The target was the iron-sulfur cluster assembly protein CyaY from Spongiibacteraceae.

Target sequence: MNDVEFNDNIDDLFATIEDAVDELDADVDCEISGGVLTLQCPDGSALIFSRQTATRELWLAARSGGFHYVWQNDEWYCARTEQTLADMLTEISREQIGEALQLN

Starting antibody Fv, with VH and VL each numbered sequentially: VH: QVQLVQSGAEVKKPGASVKVSCKASGYTFTDYKINWMRQAPGQGLEWMGWILPEDGETKYADKFQGRVTFTLDTSISTAYMELSRLRSDDTAVYYCARVGVSTKGLLYWGQGTLVTVSS VL: DVVMTQSPLSLPVTLGQPASISCRSSQSLSSSDGNNFLHWYLQKPGQSPQLLIYKVSNRVSGVPDRFSGSGSGTDFTLKISRVEAEDVGVYYCMQKTQEPSTFGQGTKLEIK

Co-folded model of the target and the binder:
Amino acid sequence: MNDVEFNDNIDDLFATIEDAVDELDADVDCEISGGVLTLQCPDGSALIFSRQTATRELWLAARSGGFHYVWQNDEWYCARTEQTLADMLTEISREQIGEALQLN
Amino acid sequence: QVQLVQSGAEVKKPGASVKVSCKASGYTFTDYKINWMRQAPGQGLEWMGWILPEDGETKYADKFQGRVTFTLDTSISTAYMELSRLRSDDTAVYYCARVGVSTKGLLYWGQGTLVTVSS
Amino acid sequence: DVVMTQSPLSLPVTLGQPASISCRSSQSLSSSDGNNFLHWYLQKPGQSPQLLIYKVSNRVSGVPDRFSGSGSGTDFTLKISRVEAEDVGVYYCMQKTQEPSTFGQGTKLEIK
Repeated sequence: MNDVEFNDNIDDLFATIEDAVDELDADVDCEISGGVLTLQCPDGSALIFSRQTATRELWLAARSGGFHYVWQNDEWYCARTEQTLADMLTEISREQIGEALQLN
Repeated sequence: QVQLVQSGAEVKKPGASVKVSCKASGYTFTDYKINWMRQAPGQGLEWMGWILPEDGETKYADKFQGRVTFTLDTSISTAYMELSRLRSDDTAVYYCARVGVSTKGLLYWGQGTLVTVSS
Repeated sequence: DVVMTQSPLSLPVTLGQPASISCRSSQSLSSSDGNNFLHWYLQKPGQSPQLLIYKVSNRVSGVPDRFSGSGSGTDFTLKISRVEAEDVGVYYCMQKTQEPSTFGQGTKLEIK
């Protein structure tokens, strides 16, 4: 994957997250600035998505910890948890937002 | 294309140690955990743990904690399992394996390494 | 630890007849995303285990459609609609919902 493909996939992901947040009943603020997407969650915590172009990684910071994703087989995959981003967000958003943030 | 090739069979005496290698090819070695299993003759499969090549983090099944060590040489895409203070009931075929992304199951297996512990 | 219990442990079958293997877990295998990370492996004589069915019911590419999996929660079944000679071996269920990952004891399928 080259840098253009990586950044396109990240841009698509950020657009998908914005759309998914708009569908929530919960009060979640979504801001994108400088390659970082931040969700301000109702419990005062945040979900922070950072693009890392040099390593072609997406980083997620959540209350439960930090996670690193690589693009594989048309999915964002975390080697440590062996979960896709979509699956992990379903779990994390229930904890930090009170409802599932579904990216599909 | 993904391939895991293990070192050859070993014969050891009780009290010795054994180190089995698992050489990976066909993928980015640091992107996936290497799992280790064993299978005593005529018995079922037993999960021993994993190592994450990204940073060397390990998980060991409680039964093996303190006797097994997983290590890496990322320059040659190779994982190692070392089992110390061998006993006769450590006689088994030892396997390395990697998950498939979509399956989350152990899709790619090494050919196995027979370790025989006898006096 | 999640205990996986297979039945039967020995399964003699006549060529061309169906076979069914049960796998029960001591705890639910459903994760919060609704997936059950229950997998089926076949170990043919002298070979490494091979993944047949992943996430309960999905066949790995190249696995014949006579193999099917079903179940949810704690009760899972692997079925072979018509057993062929090449199906001989030991079948294992495995869960990866929780660590440690655990296997059933195995079911040895033989042609009688």

Every structure and every effect on binding described here was predicted by computer, not measured.

## Candidate 1: VH Y32Q

Swapping tyrosine for glutamine in CDR-H1, VH Y32Q, weakened predicted binding, so the start remained the running best. An aromatic ring gave way to a flexible amide, but neither design could be placed reliably on the target, leaving no contacts to explain the drop.

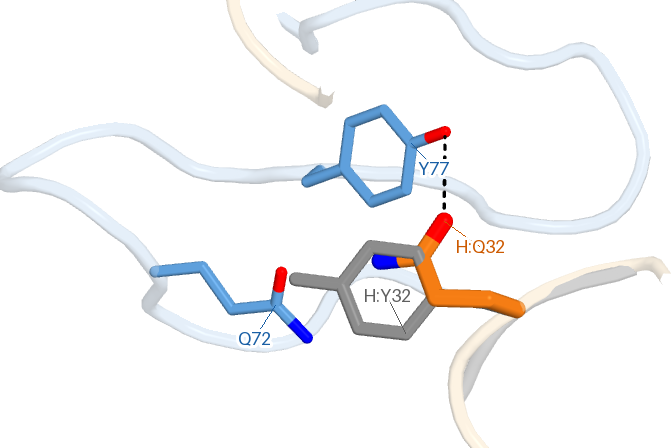
VH Y32Q, with the old side chain in gray, the new one in orange, and target Q72 and Y77 in blue. Dashes in these pictures mark polar contacts in a single prediction; only those that persist from model to model count as bonds in the text.

## Candidate 2: VH Y32L

VH Y32L also scored below the start. Leucine offered a smaller, purely hydrophobic side chain, but the binding geometry was still too uncertain to interpret.

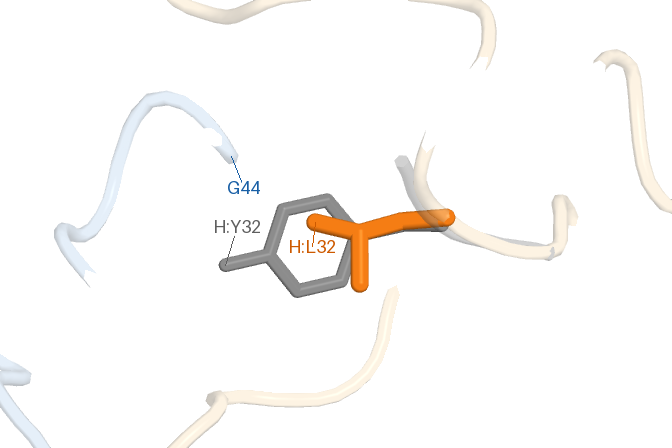
VH Y32L and target G44, with the old binder overlaid on the new pose.

## Candidate 3: VH V101I

In CDR-H3, VH V101I scored about level with the start and was not kept. Isoleucine, one carbon larger than valine, rested against target Q72, N73 and Y77. With no dependable pose for the start, it was unclear whether those contacts were new.

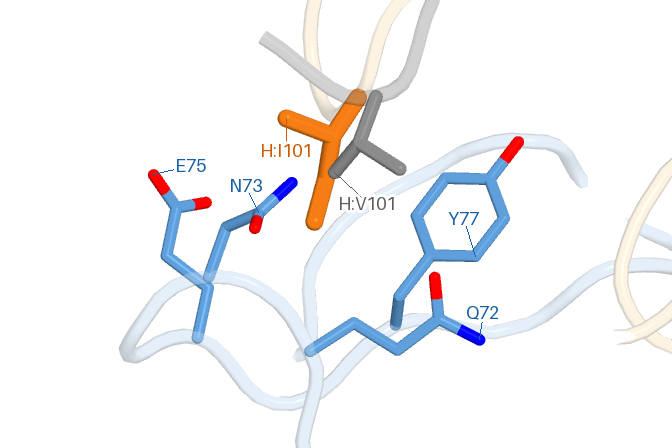
VH V101I among target Q72, N73, E75 and Y77.

## Candidate 4: VH Y32N

With VH Y32N, predicted binding was stronger, and this candidate became the running best. The complex now had a well-defined pose, in which the asparagine hydrogen-bonded to target Q72. Glutamine had carried the same amide on a longer arm and fared worse, as had nonpolar leucine, suggesting that both reach and polarity mattered.

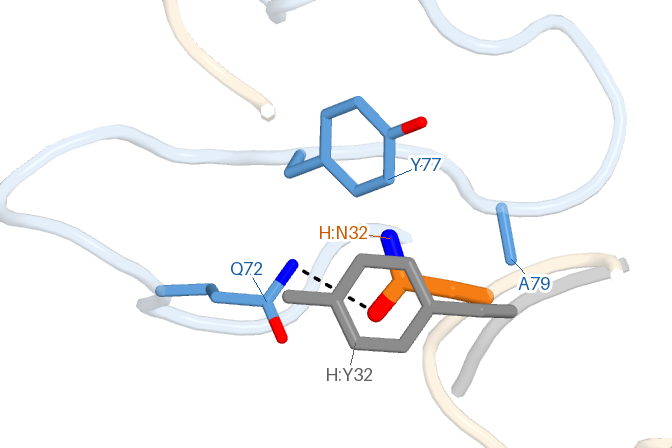
VH Y32N with target Q72, Y77 and A79.

## Candidate 5: VH K33M

Next door in CDR-H1, VH K33M scored below the running best. Lysine had lain against target R80 and E82 while hydrogen-bonding to the R80 backbone. Methionine preserved the packing but gave up that bond and the positive charge. A new hydrogen bond from VH N35 to target E82 apparently did not make up the difference.

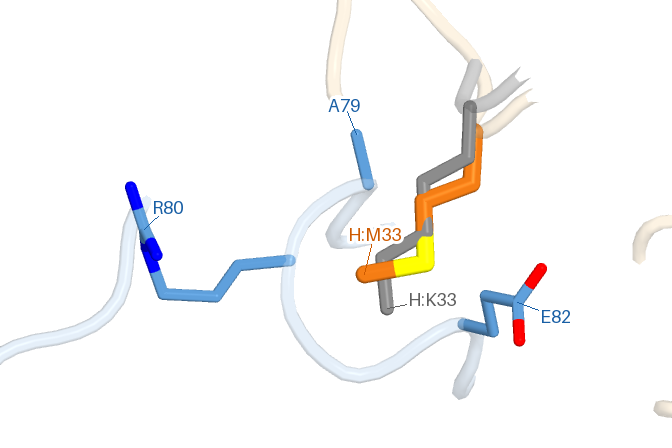
VH K33M beside target A79, R80 and E82.

## Candidate 6: VH S102G

The CDR-H3 swap VH S102G scored above the running best and was carried forward. Serine had only grazed target E75, and glycine just brushed target Y77 and T84. Elsewhere, VL D33 gained a hydrogen bond to target Q83, while VH K104 lost contact with that residue. Glycine's backbone freedom may have let the loops settle more favorably.

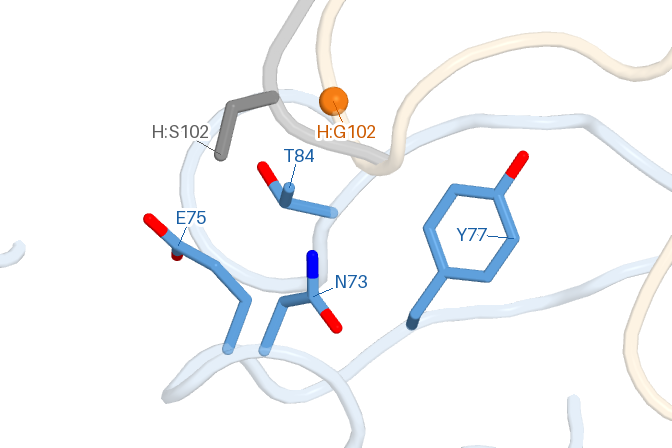
VH S102G with target N73, E75, Y77 and T84.

## Candidate 7: VH V101H

Predicted binding was weaker with VH V101H. Histidine retained valine's packing against target Q72, N73, E75 and Y77, and even added hydrogen bonds to Q72 and E75. However, VH E54 lost its salt bridge to target R80 and sat near the similarly charged target E57, while VL D33 lost its bond to target Q83. Accommodating the ring may have cost more across the interface than it gained locally.

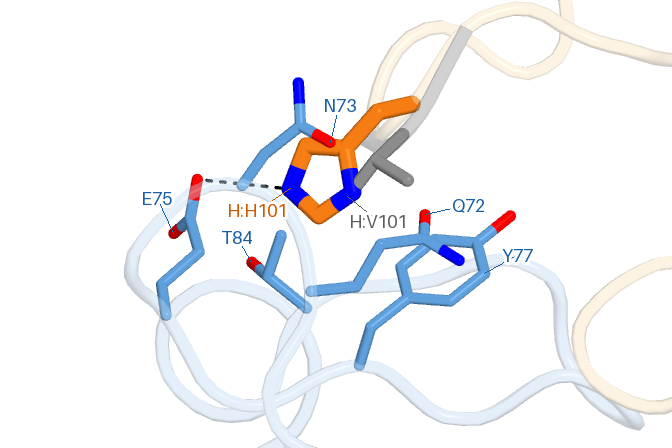
VH V101H among target Q72, N73, E75, Y77 and T84.

## Candidate 8: VL N35D

VL N35D, in CDR-L1, fell below the running best. Asparagine had hydrogen-bonded to target D87, whereas aspartate found no lasting contact, and the bond between VL D33 and target Q83 disappeared too. The likely problem was trading a hydrogen-bond donor for a negative charge beside an acidic partner.

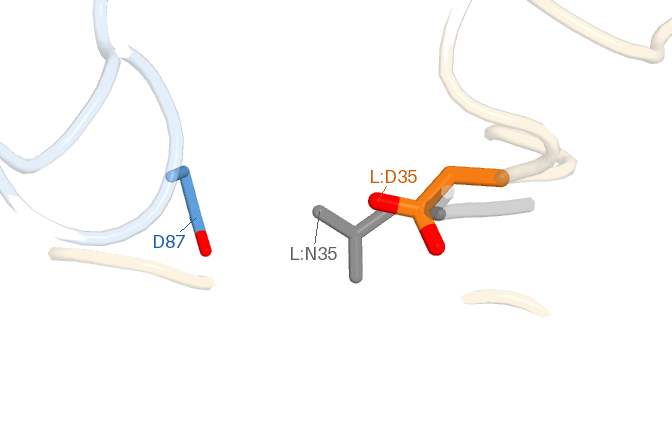
VL N35D and target D87.

## Candidate 9: VH L52I

In CDR-H2, VH L52I made predicted binding far weaker. Leucine had touched target A79 and R80, but isoleucine reached only R80. The salt bridge from VH E54 to target R80 and the bond from VL D33 to target Q83 both vanished amid other rearrangements. Branching closer to the backbone may have disturbed how the loop was seated, despite the unchanged size.

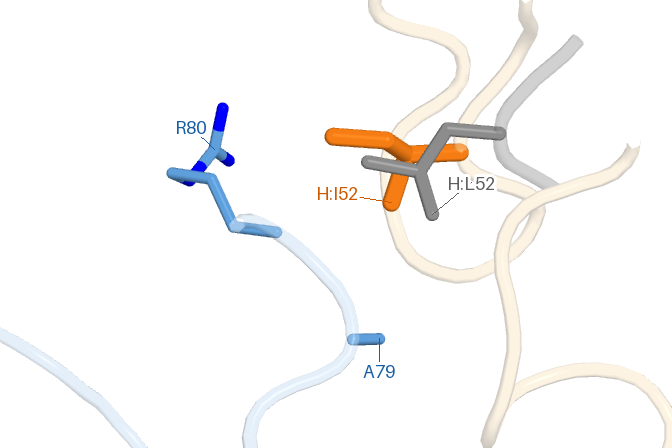
VH L52I beside target A79 and R80.

## Candidate 10: VH K104S

Shortening a CDR-H3 side chain with VH K104S gave weaker predicted binding. Lysine had leaned on target E82, which serine hardly reached. VL K55 gained a salt bridge to target D87, but VL S32 lost its packing against target E91, and VL D33 its bond to target Q83. A long, positive side chain probably suited this acidic spot better.

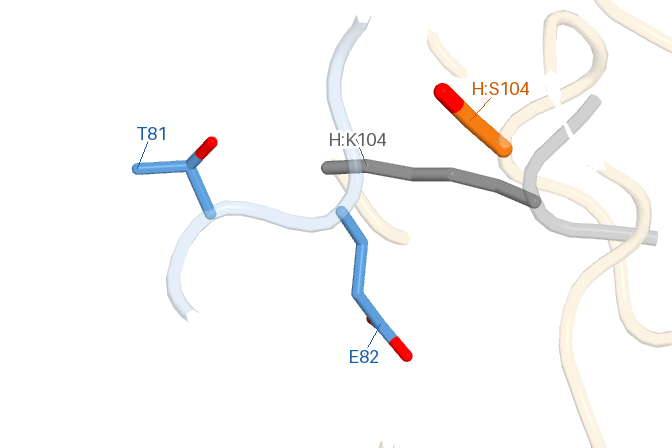
VH K104S with target T81 and E82.

## Candidate 11: VL N36T

VL N36T scored above the running best and took its place. Neither asparagine nor threonine made a persistent target contact from this CDR-L1 position, so the contacts did not explain the gain. An effect on the loop's shape was one possibility.

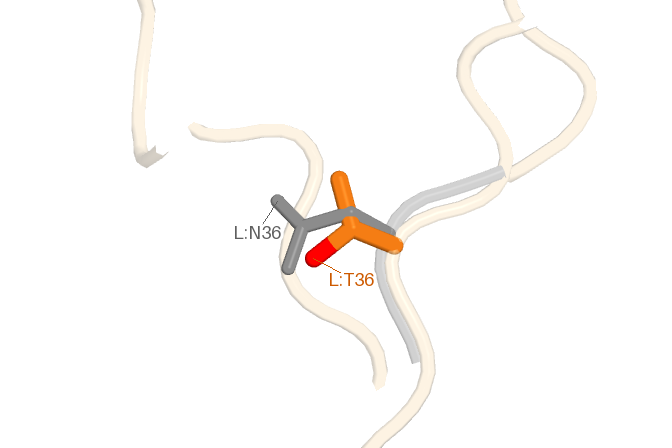
VL N36T, with no target residue near enough to show.

## Candidate 12: VL S32G

In the same loop, VL S32G left predicted binding essentially unchanged, and serine stayed. Glycine gave up the hydrogen bond and packing with target E91 but kept a bond from its backbone to target R94. That suggested the serine side chain added little overall.

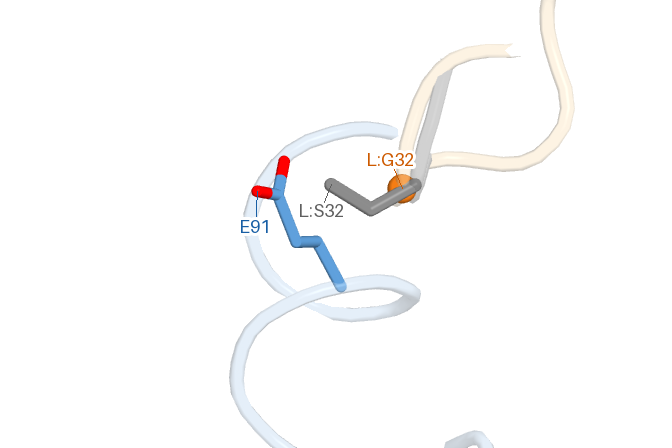
VL S32G and target E91.

## Candidate 13: VH K33Y

VH K33Y scored far below the running best. Where lysine had fitted against target R80 and E82 and bonded to the R80 backbone, tyrosine left the complex without a trustworthy pose. Together with the methionine result, this pointed to a need for lysine's slim shape and charged tip.

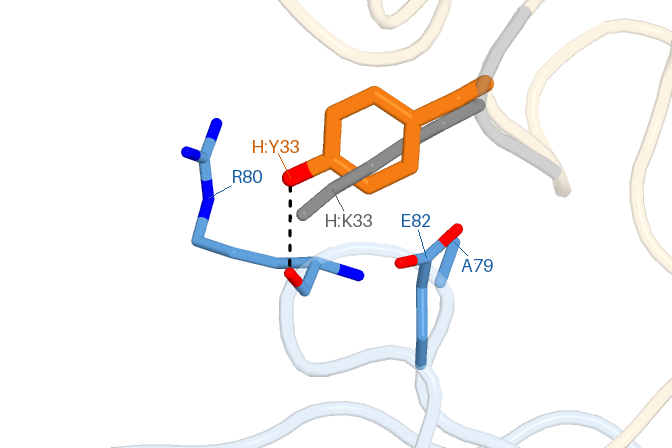
VH K33Y with target A79, R80 and E82.

## Candidate 14: VH L52Y

Predicted binding weakened with VH L52Y. Like leucine, tyrosine contacted target A79 and R80, but VH E54 lost its salt bridge to target R80, and VH V101 its packing against target E75. Both replacements for VH L52 broke that bridge, hinting that leucine's shape helped position its acidic neighbor.

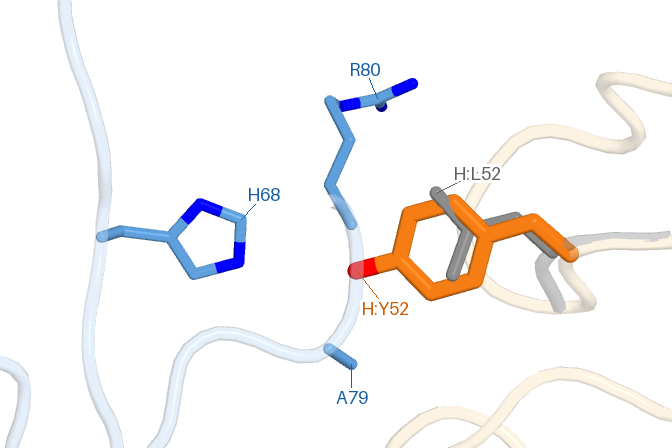
VH L52Y near target H68, A79 and R80.

## Candidate 15: VH L106F

The CDR-H3 swap VH L106F scored on a par with the running best and was not adopted. Neither side chain consistently touched the target, and a new contact between VH D31 and target V70 brought no evident benefit.

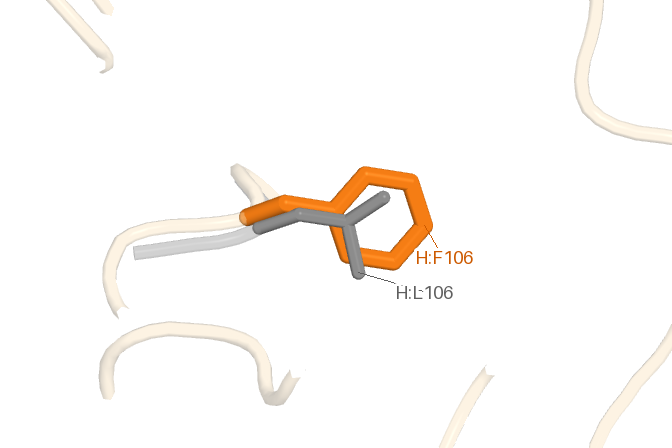
VH L106F, with no target residue close enough to appear.

## The resulting design

Candidate 11 was the best overall. It combined VH Y32N, VH S102G and VL N36T, scored far above the start, and had a confidently predicted interface.

Final sequence: VH: QVQLVQSGAEVKKPGASVKVSCKASGYTFTDNKINWMRQAPGQGLEWMGWILPEDGETKYADKFQGRVTFTLDTSISTAYMELSRLRSDDTAVYYCARVGVGTKGLLYWGQGTLVTVSS VL: DVVMTQSPLSLPVTLGQPASISCRSSQSLSSSDGNTFLHWYLQKPGQSPQLLIYKVSNRVSGVPDRFSGSGSGTDFTLKISRVEAEDVGVYYCMQKTQEPSTFGQGTKLEIK

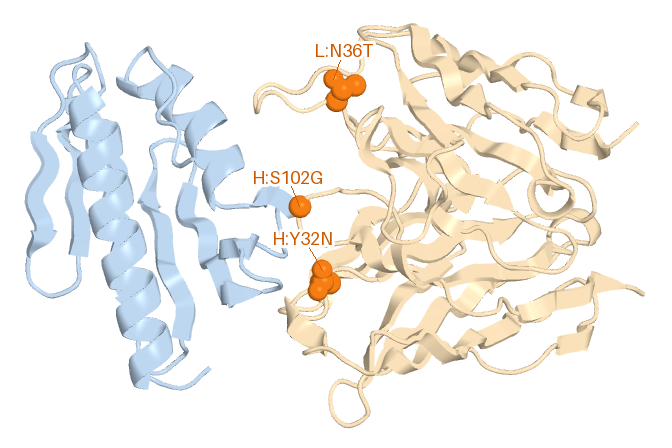
The whole final complex, with the target in pale blue, the binder in pale orange and the changed side chains as orange spheres.

## What CyaY wants from a binder

Around target R80, the predictions favored a combination of charge and shape. VH E54, D55 and E57 formed salt bridges to the arginine, VH L52 nestled against it, and VH K33 bonded to its backbone. Target E82 drew lysines, with VH K33 and K104 alongside it and VL K96 forming a salt bridge.

Near target Q72 and Y77, they favored compact side chains: a short amide at VH 32, valine or isoleucine at VH 101, and glycine at VH 102. Along the target helix, they preferred a neutral hydrogen-bond donor at VL 35 facing target D87, with threonine next door at VL 36. VL 32 reached target R94 through its backbone as either serine or glycine.

The predictions argued against replacing the lysines at VH 33 and 104, reshaping VH L52, placing histidine at VH 101, or putting a negative charge at VL 35. An added hydrogen bond was no guarantee of stronger predicted binding when contacts elsewhere were lost.